# Side-chain replacements in a minibinder against MazF

MazF is the RNA-cleaving toxin of the bacterial MazE/MazF toxin–antitoxin system. The site considered here combines a long loop, the short helix before it and neighbouring strands.

Target sequence: MGKFVKGDVVVVPFPFSDLSAAKRRPALVVATLTGDDVILCQITSKAITDNDALAISDSDFTSGGLRQDSNVRPNRIFTADSNIVLYRAGVLSPKKVQEVIAKIIQIISA

Starting design, a helical minibinder of 71 residues: DQKLKKEKKLDKYFQLYNENLGILRKAKKKGDIKGAKRYAKILRFYLEKAKKYSGEDYKYEYRKLDRVLNQ

A model of the two together, with the target as the first chain:
């Protein structure tokens, strides 16, 4: 399949280090790296008490979408081999992606 | 092998679901009621397929689709 780019919402097995009965979780691609690696930002379901979480709504997707109301978690980023990606669920708008990245920068710069 | 094949089918049905969900939402935004109902039926079809393999009930998803179909 093609490479994944910033703004893609992908579905991965999580925890991704356990390949057996791992659950499927969505994540936002926030960076692409050399060697087929990506930096991912976790997406979790609604009903979270985290001041850093950023809600995503239907209008934040330029294509596709998620089944349930969700939050992007800028404080939960990780690097993964793109080969673990099961499929792309959608694409977030550049504005929402910028909002997420700005929050990540704020967190790591604090 | 059989478990892996089942999981790949589920992933495919959810991929198709997510793609068509985007189309339904655009139809709703445009006020295209007939189009929204058409895609709600397509989404229901993919949920029925996923349910067969997963055993989950998808109550939340069905409730949202039924709202579209009954408007």
């Amino acid at each position: 399949m093609g490479k994944f780019v910033k703004g893609d919402v992908v579905v991965v097995p999580f925890p991704f280090s356990d390949l057996s009965a791992a659950k499927r979780r969505p994540a936002l691609v926030v960076a692409t790296l050399t060697g087929d690696d990506v930096i991912l930002c976790q997406i979790t379901s609604k009903a979270i008490t985290d001041n850093d979480a950023l809600a995503i709504s239907d209008s934040d997707f330029t294509s596709g979408g998620l089944r349930q109301d969700s939050n992007v978690r800028p404080n939960r980023i990780f690097t993964a081999d793109s080969n673990i990606v099961l499929y792309r669920a959608g694409v977030l708008s550049p504005k929402k992606v910028q909002e997420v990245i700005a929050k990540i920068i704020q967190i790591i710069s604090a | 092998d059989q478990k892996l094949k089942k999981e790949k089918k589920l992933d495919k049905y959810f991929q198709l679901y997510n793609e068509n969900l985007g189309i339904l939402r655009k139809a709703k935004k445009k006020g295209d009621i007939k189009g929204a109902k058409r895609y709600a039926k397509i989404l229901r079809f993919y949920l029925e397929k996923a349910k067969k393999y997963s055993g989950e009930d998808y109550k939340y998803e069905y409730r949202k689709l039924d709202r579209v179909l009954n408007q």

All structures and outcomes here are computed from a structural model, so the effects are plausible but have not been measured. Each round alters the working design, meaning the best one so far.

## Round 1: N18F

N18F ranks lower than the starting design and is dropped. On the binder's first helix, N18 rests against target A89. Phenylalanine also reaches target G65, L66, R67 and Y87, but nearby contacts rearrange: binder Y17 leaves target R67, and hydrogen bonds to the backbone of target L66 and T62 disappear. The ring may be too bulky to fit without shifting its neighbours.

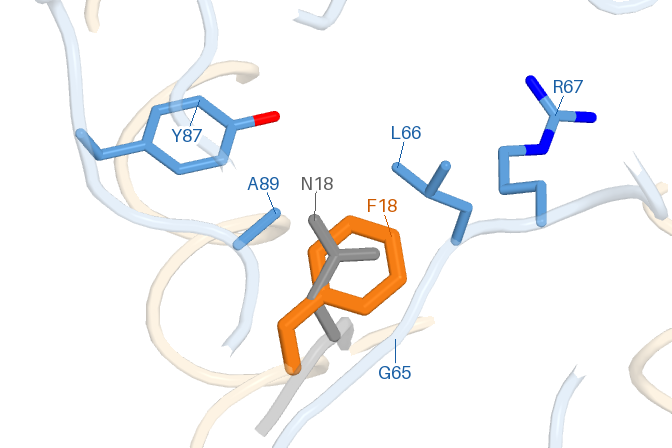
N18F with target G65, L66, R67, Y87 and A89, showing the old side chain in gray, the new in orange and the target's residues in blue. Only one of the repeated predictions is pictured each time, with dashes for its possible hydrogen bonds; the description keeps to bonds found in a majority of the models.

## Round 2: Q15V

Q15V comes out far behind in the prediction. Binder Q15 lies against target Y87, whereas the valine variant has no reliable placement. A short, branched side chain may fail to reach the tyrosine, and it also suits a helix less well.

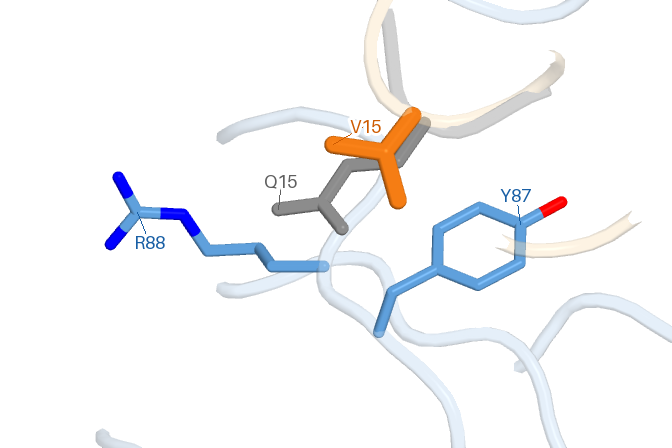
Q15V, overlaid on the earlier pose, beside target Y87 and R88.

## Round 3: L43R

With L43R, predicted binding is reduced. L43, on the binder's second helix, has no consistent target contact, and the variant's position is uncertain, so contacts do not explain the result. The added charge might disturb the binder's own fold.

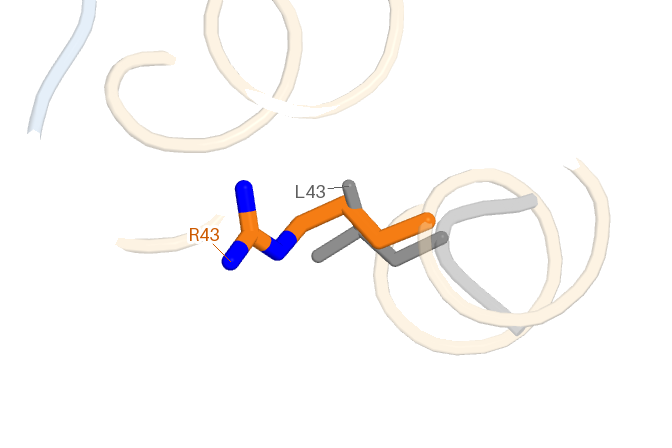
L43R, overlaid on the earlier pose, with no target residue close enough to draw.

## Round 4: K26Q

K26Q leaves predicted binding essentially unchanged and is not kept. Binder K26 hydrogen-bonds to the backbone of target T62, which glutamine only grazes, while binder L21 gains contact with target G65. That hydrogen bond appears dispensable.

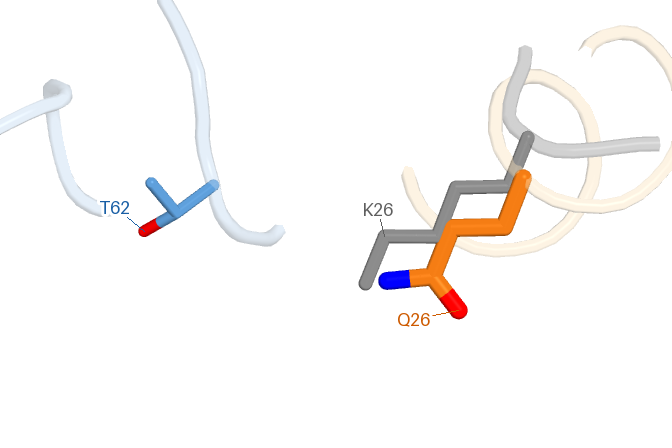
K26Q beside target T62.

## Round 5: F14W

F14W scores above the starting design and becomes the working design. Binder F14 lies against target R67; tryptophan keeps that contact and extends to target Y87. Its larger ring system probably helps by spanning the loop's arginine and the strand's tyrosine, both good partners for an aromatic face.

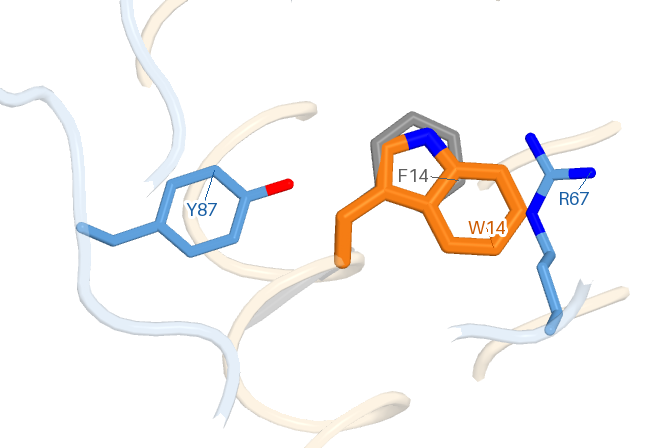
F14W with target R67 and Y87.

## Round 6: Y17H+E19L

Y17H+E19L ranks far worse than the working design. Binder Y17 leans on target R67 and binder E19 brushes target G64, but the variant cannot be placed with confidence. Either a smaller ring beside the arginine or a hydrophobic group at the interface's edge could be responsible.

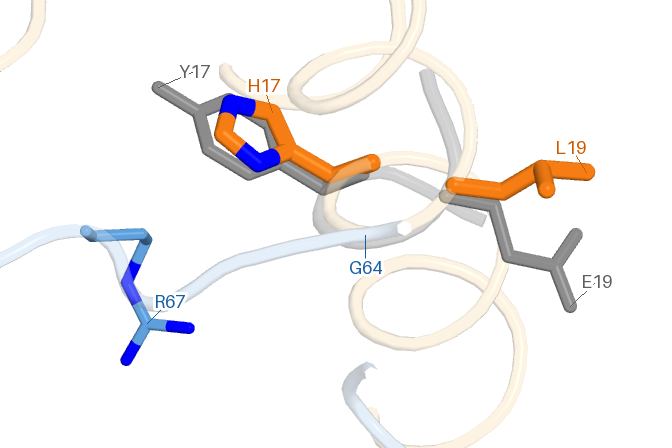
Y17H+E19L with target G64 and R67.

## Round 7: D11T

Predicted binding is greatly reduced by D11T. Binder D11 forms a salt bridge with target R24 and sits against target Y87. With threonine, no dependable complex emerges, plausibly because a neutral side chain cannot balance the arginine's charge.

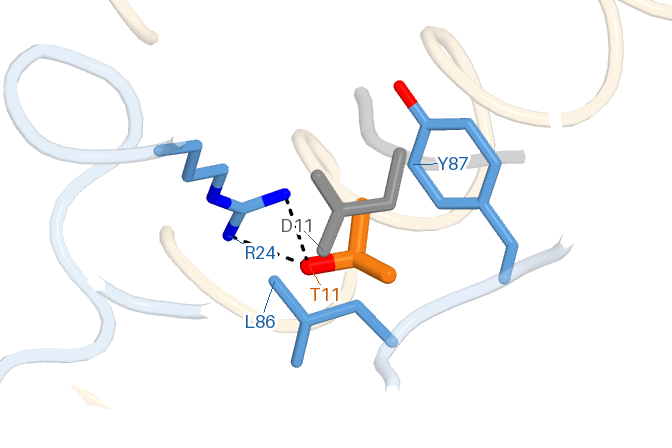
D11T with target R24, L86 and Y87.

## Round 8: N18Q

N18Q scores far below the working design. There, binder N18 touches target A89, and its backbone hydrogen-bonds to that of target G65. Glutamine keeps the amide but adds a methylene, and the modelled placement becomes uncertain. The chains may approach too closely here to accept the extra length.

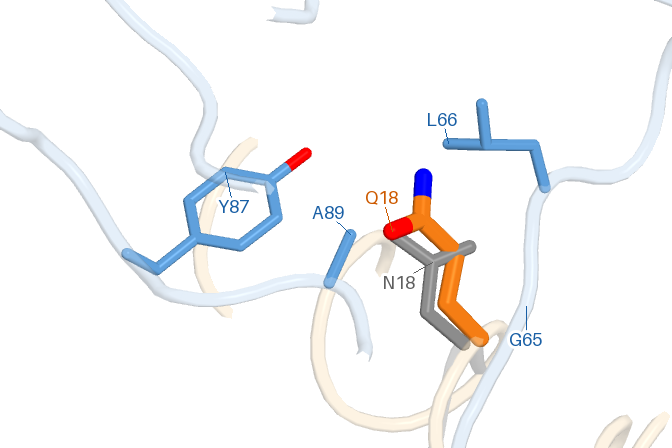
N18Q, overlaid on the earlier pose, with target G65, L66, Y87 and A89.

## Round 9: D11I+R25T

D11I+R25T ranks much lower and gives no trustworthy arrangement. It removes the charges that pair binder D11 with target R24 and binder R25 with target D58, along with the arginine's hydrogen bond to the backbone of target L66. Round 7 suggests that losing the aspartate could suffice, so the cost of R25T is unknown.

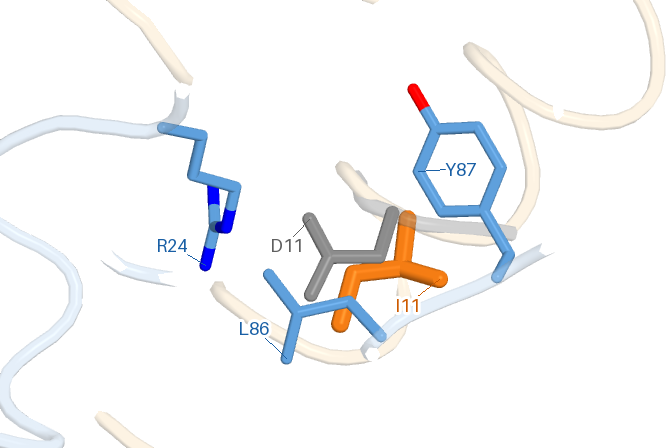
D11I with target R24, L86 and Y87.

## Round 10: Y58E

Y58E comes out behind in the prediction. Y58, in a binder loop, only skims target R67, whereas glutamate forms a salt bridge with it. Binder K64 also gains a hydrogen bond to that arginine's backbone, but binder E61 loses its own salt bridge to it. The new acid seems to displace an existing partner.

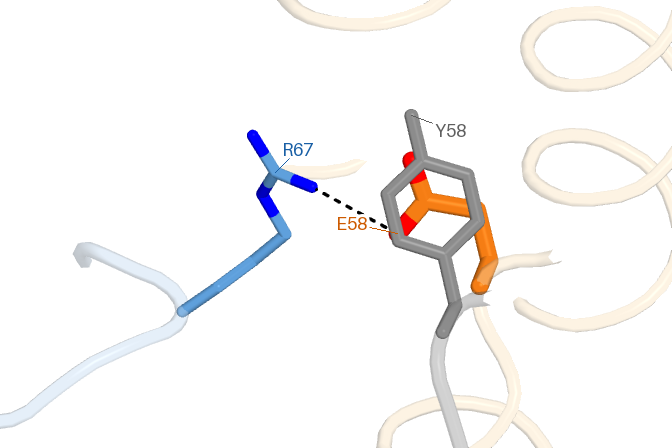
Y58E beside target R67.

## Round 11: E7M

With E7M, predicted binding is improved, and the replacement joins F14W in the working design. Binder E7 forms a salt bridge with target R24; methionine instead settles against target A22. Since binder D11 already pairs with that arginine, a nonpolar contact may be worth more than another acid.

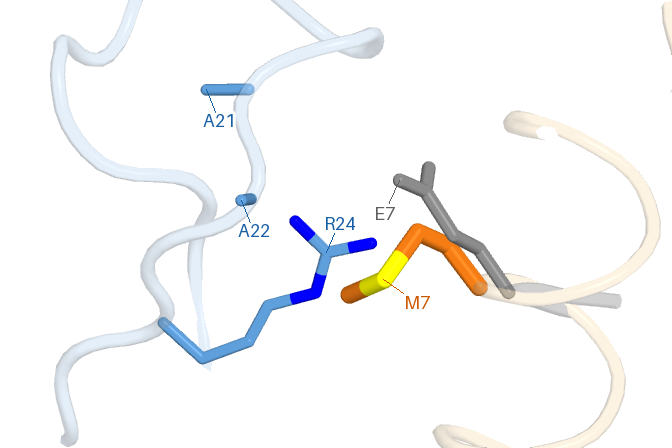
E7M with target A21, A22 and R24.

## Round 12: G22T

G22T ranks far worse than the updated working design. Binder G22 just meets target G64, and the threonine variant finds no convincing position. Having no side chain probably lets the helix lie close to the target loop.

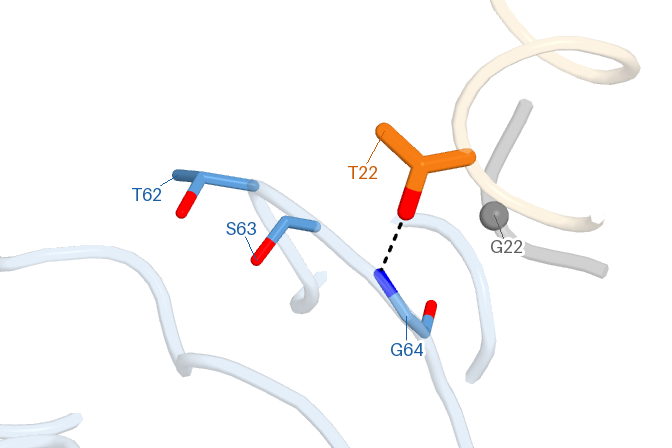
G22T with target T62, S63 and G64.

## Round 13: N18G+L21F

N18G+L21F comes out far behind in the prediction. Binder N18 contacts target G65 and A89, and binder L21 lightly touches target G65, L66 and R67; the variant's contacts cannot be assigned reliably. Glycine may loosen the helix and phenylalanine may crowd the loop, but their effects cannot be separated.

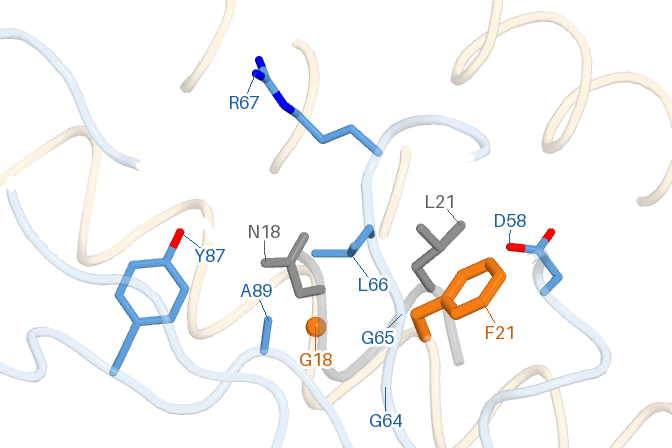
N18G+L21F with target D58, G64, G65, L66, R67, Y87 and A89.

## Round 14: M7E+N18T

M7E+N18T scores far below the working design. Binder M7's contact with target A22 gives way to a glutamate that hardly reaches target R24. Binder T18 still touches target A89 but lacks the backbone hydrogen bond to target G65, and added packing against target L86 and Y87 does not compensate. Undoing round 11 probably explains part of the drop, and threonine's branching may hinder the close backbone approach.

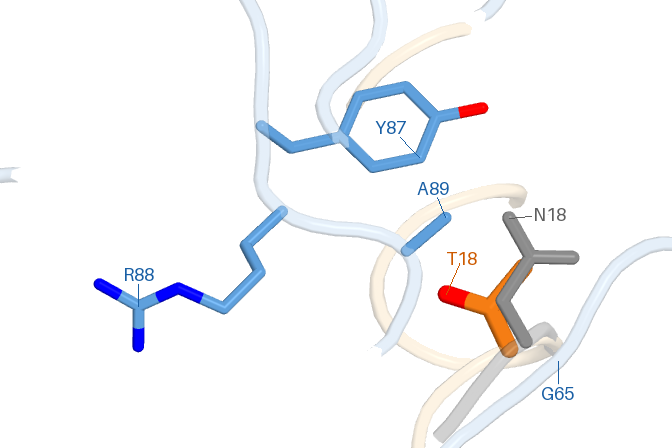
N18T with target G65, Y87, R88 and A89.

## Round 15: D11L+E19K

For D11L+E19K, predicted binding is sharply reduced, and the complex is poorly defined. Leucine cannot reproduce binder D11's salt bridge with target R24, while lysine reverses a charge near target G64. The missing aspartate is the likelier cause, though E19K is not tested alone.

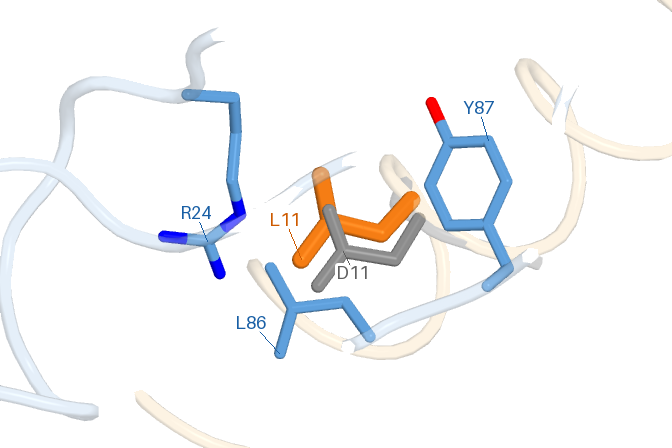
D11L, overlaid on the earlier pose, with target R24, L86 and Y87.

## Round 16: D11A

D11A ranks far lower, again without a reliable placement. Alanine lacks the carboxylate that meets target R24 and offers less surface to target Y87. Because alanine is small and favors helices, this points to lost interactions, more than crowding or helix strain, as the common problem at binder position 11.

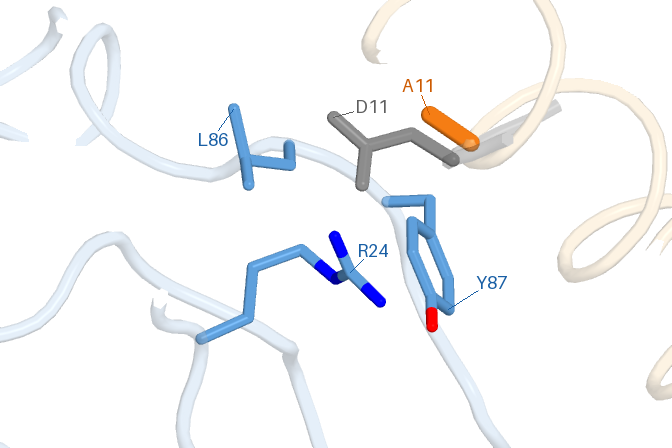
D11A with target R24, L86 and Y87.

## Round 17: G22N

G22N scores far below the working design. Binder G22's glancing contact with target G64 gives way to an uncertain pose. Asparagine and threonine differ in shape yet fare alike, suggesting little room for a side chain here.

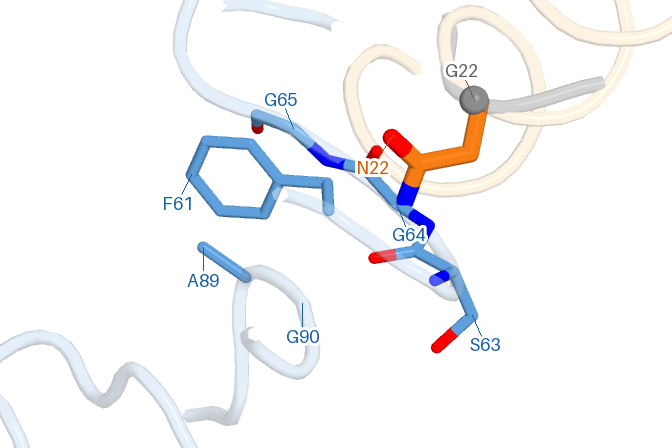
G22N, overlaid on the earlier pose, with target F61, S63, G64, G65, A89 and G90.

## Round 18: N18S+Y58L

N18S+Y58L comes out ahead in the prediction, and both replacements are kept. Binder S18 retains asparagine's contact with target A89 and the backbone pairing with target G65, and its hydroxyl adds a hydrogen bond to that glycine's backbone. Binder L58, like the tyrosine before it, only grazes target R67.

Binder D11 and W14 pick up packing against target L86 and Y87, respectively. Binder R25 trades a hydrogen bond to the backbone of target L66 for one to target F61, and binder K26 releases target T62. Serine's compact fit is a plausible explanation, but neither replacement is tested alone.

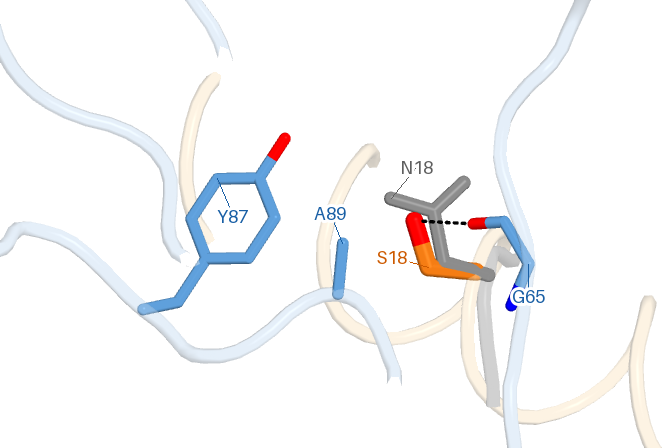
N18S with target G65, Y87 and A89.

## The final design: E7M+F14W+N18S+Y58L

The design from round 18 is the best overall. It ranks far better than the start, and its interface is predicted with confidence.

Final sequence: DQKLKKMKKLDKYWQLYSENLGILRKAKKKGDIKGAKRYAKILRFYLEKAKKYSGEDLKYEYRKLDRVLNQ

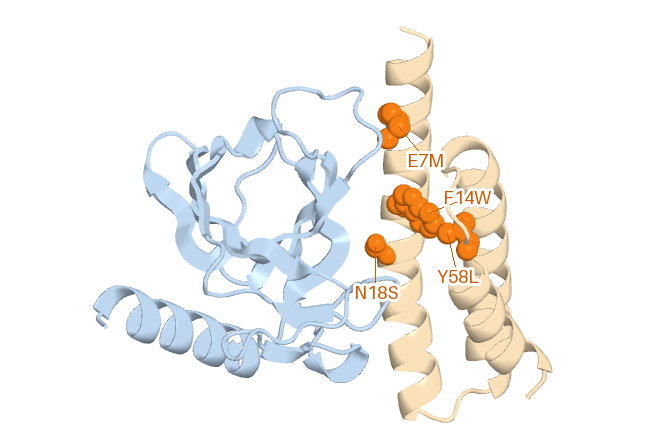
The final complex, with the target in pale blue, the binder in pale orange and side chains that differ from the start as orange spheres.

## What MazF wants from a binder

The predictions favor an interface carried mainly by the binder's first helix. Facing the target's strands, they favor aspartate at binder position 11 for target R24, methionine at 7 for target A22, glutamine at 15 for target Y87, and tryptophan at 14 to span target Y87 and R67.

Along the target loop, they favor glycine at binder position 22 and a small, polar side chain at 18, serine or asparagine. Binder Y17, L21 and R25 also line this region, though their individual importance is untested. Beyond the first helix, binder E56 and E61 pair with target R67, and binder Y60 meets target Q68.

The predictions argue against removing the charge at binder position 11, placing valine at 15, adding a side chain at 22, or lengthening the one at 18. Arginine at binder position 43 and another acid at 58 are also disfavored. A new contact is best judged together with whatever it displaces.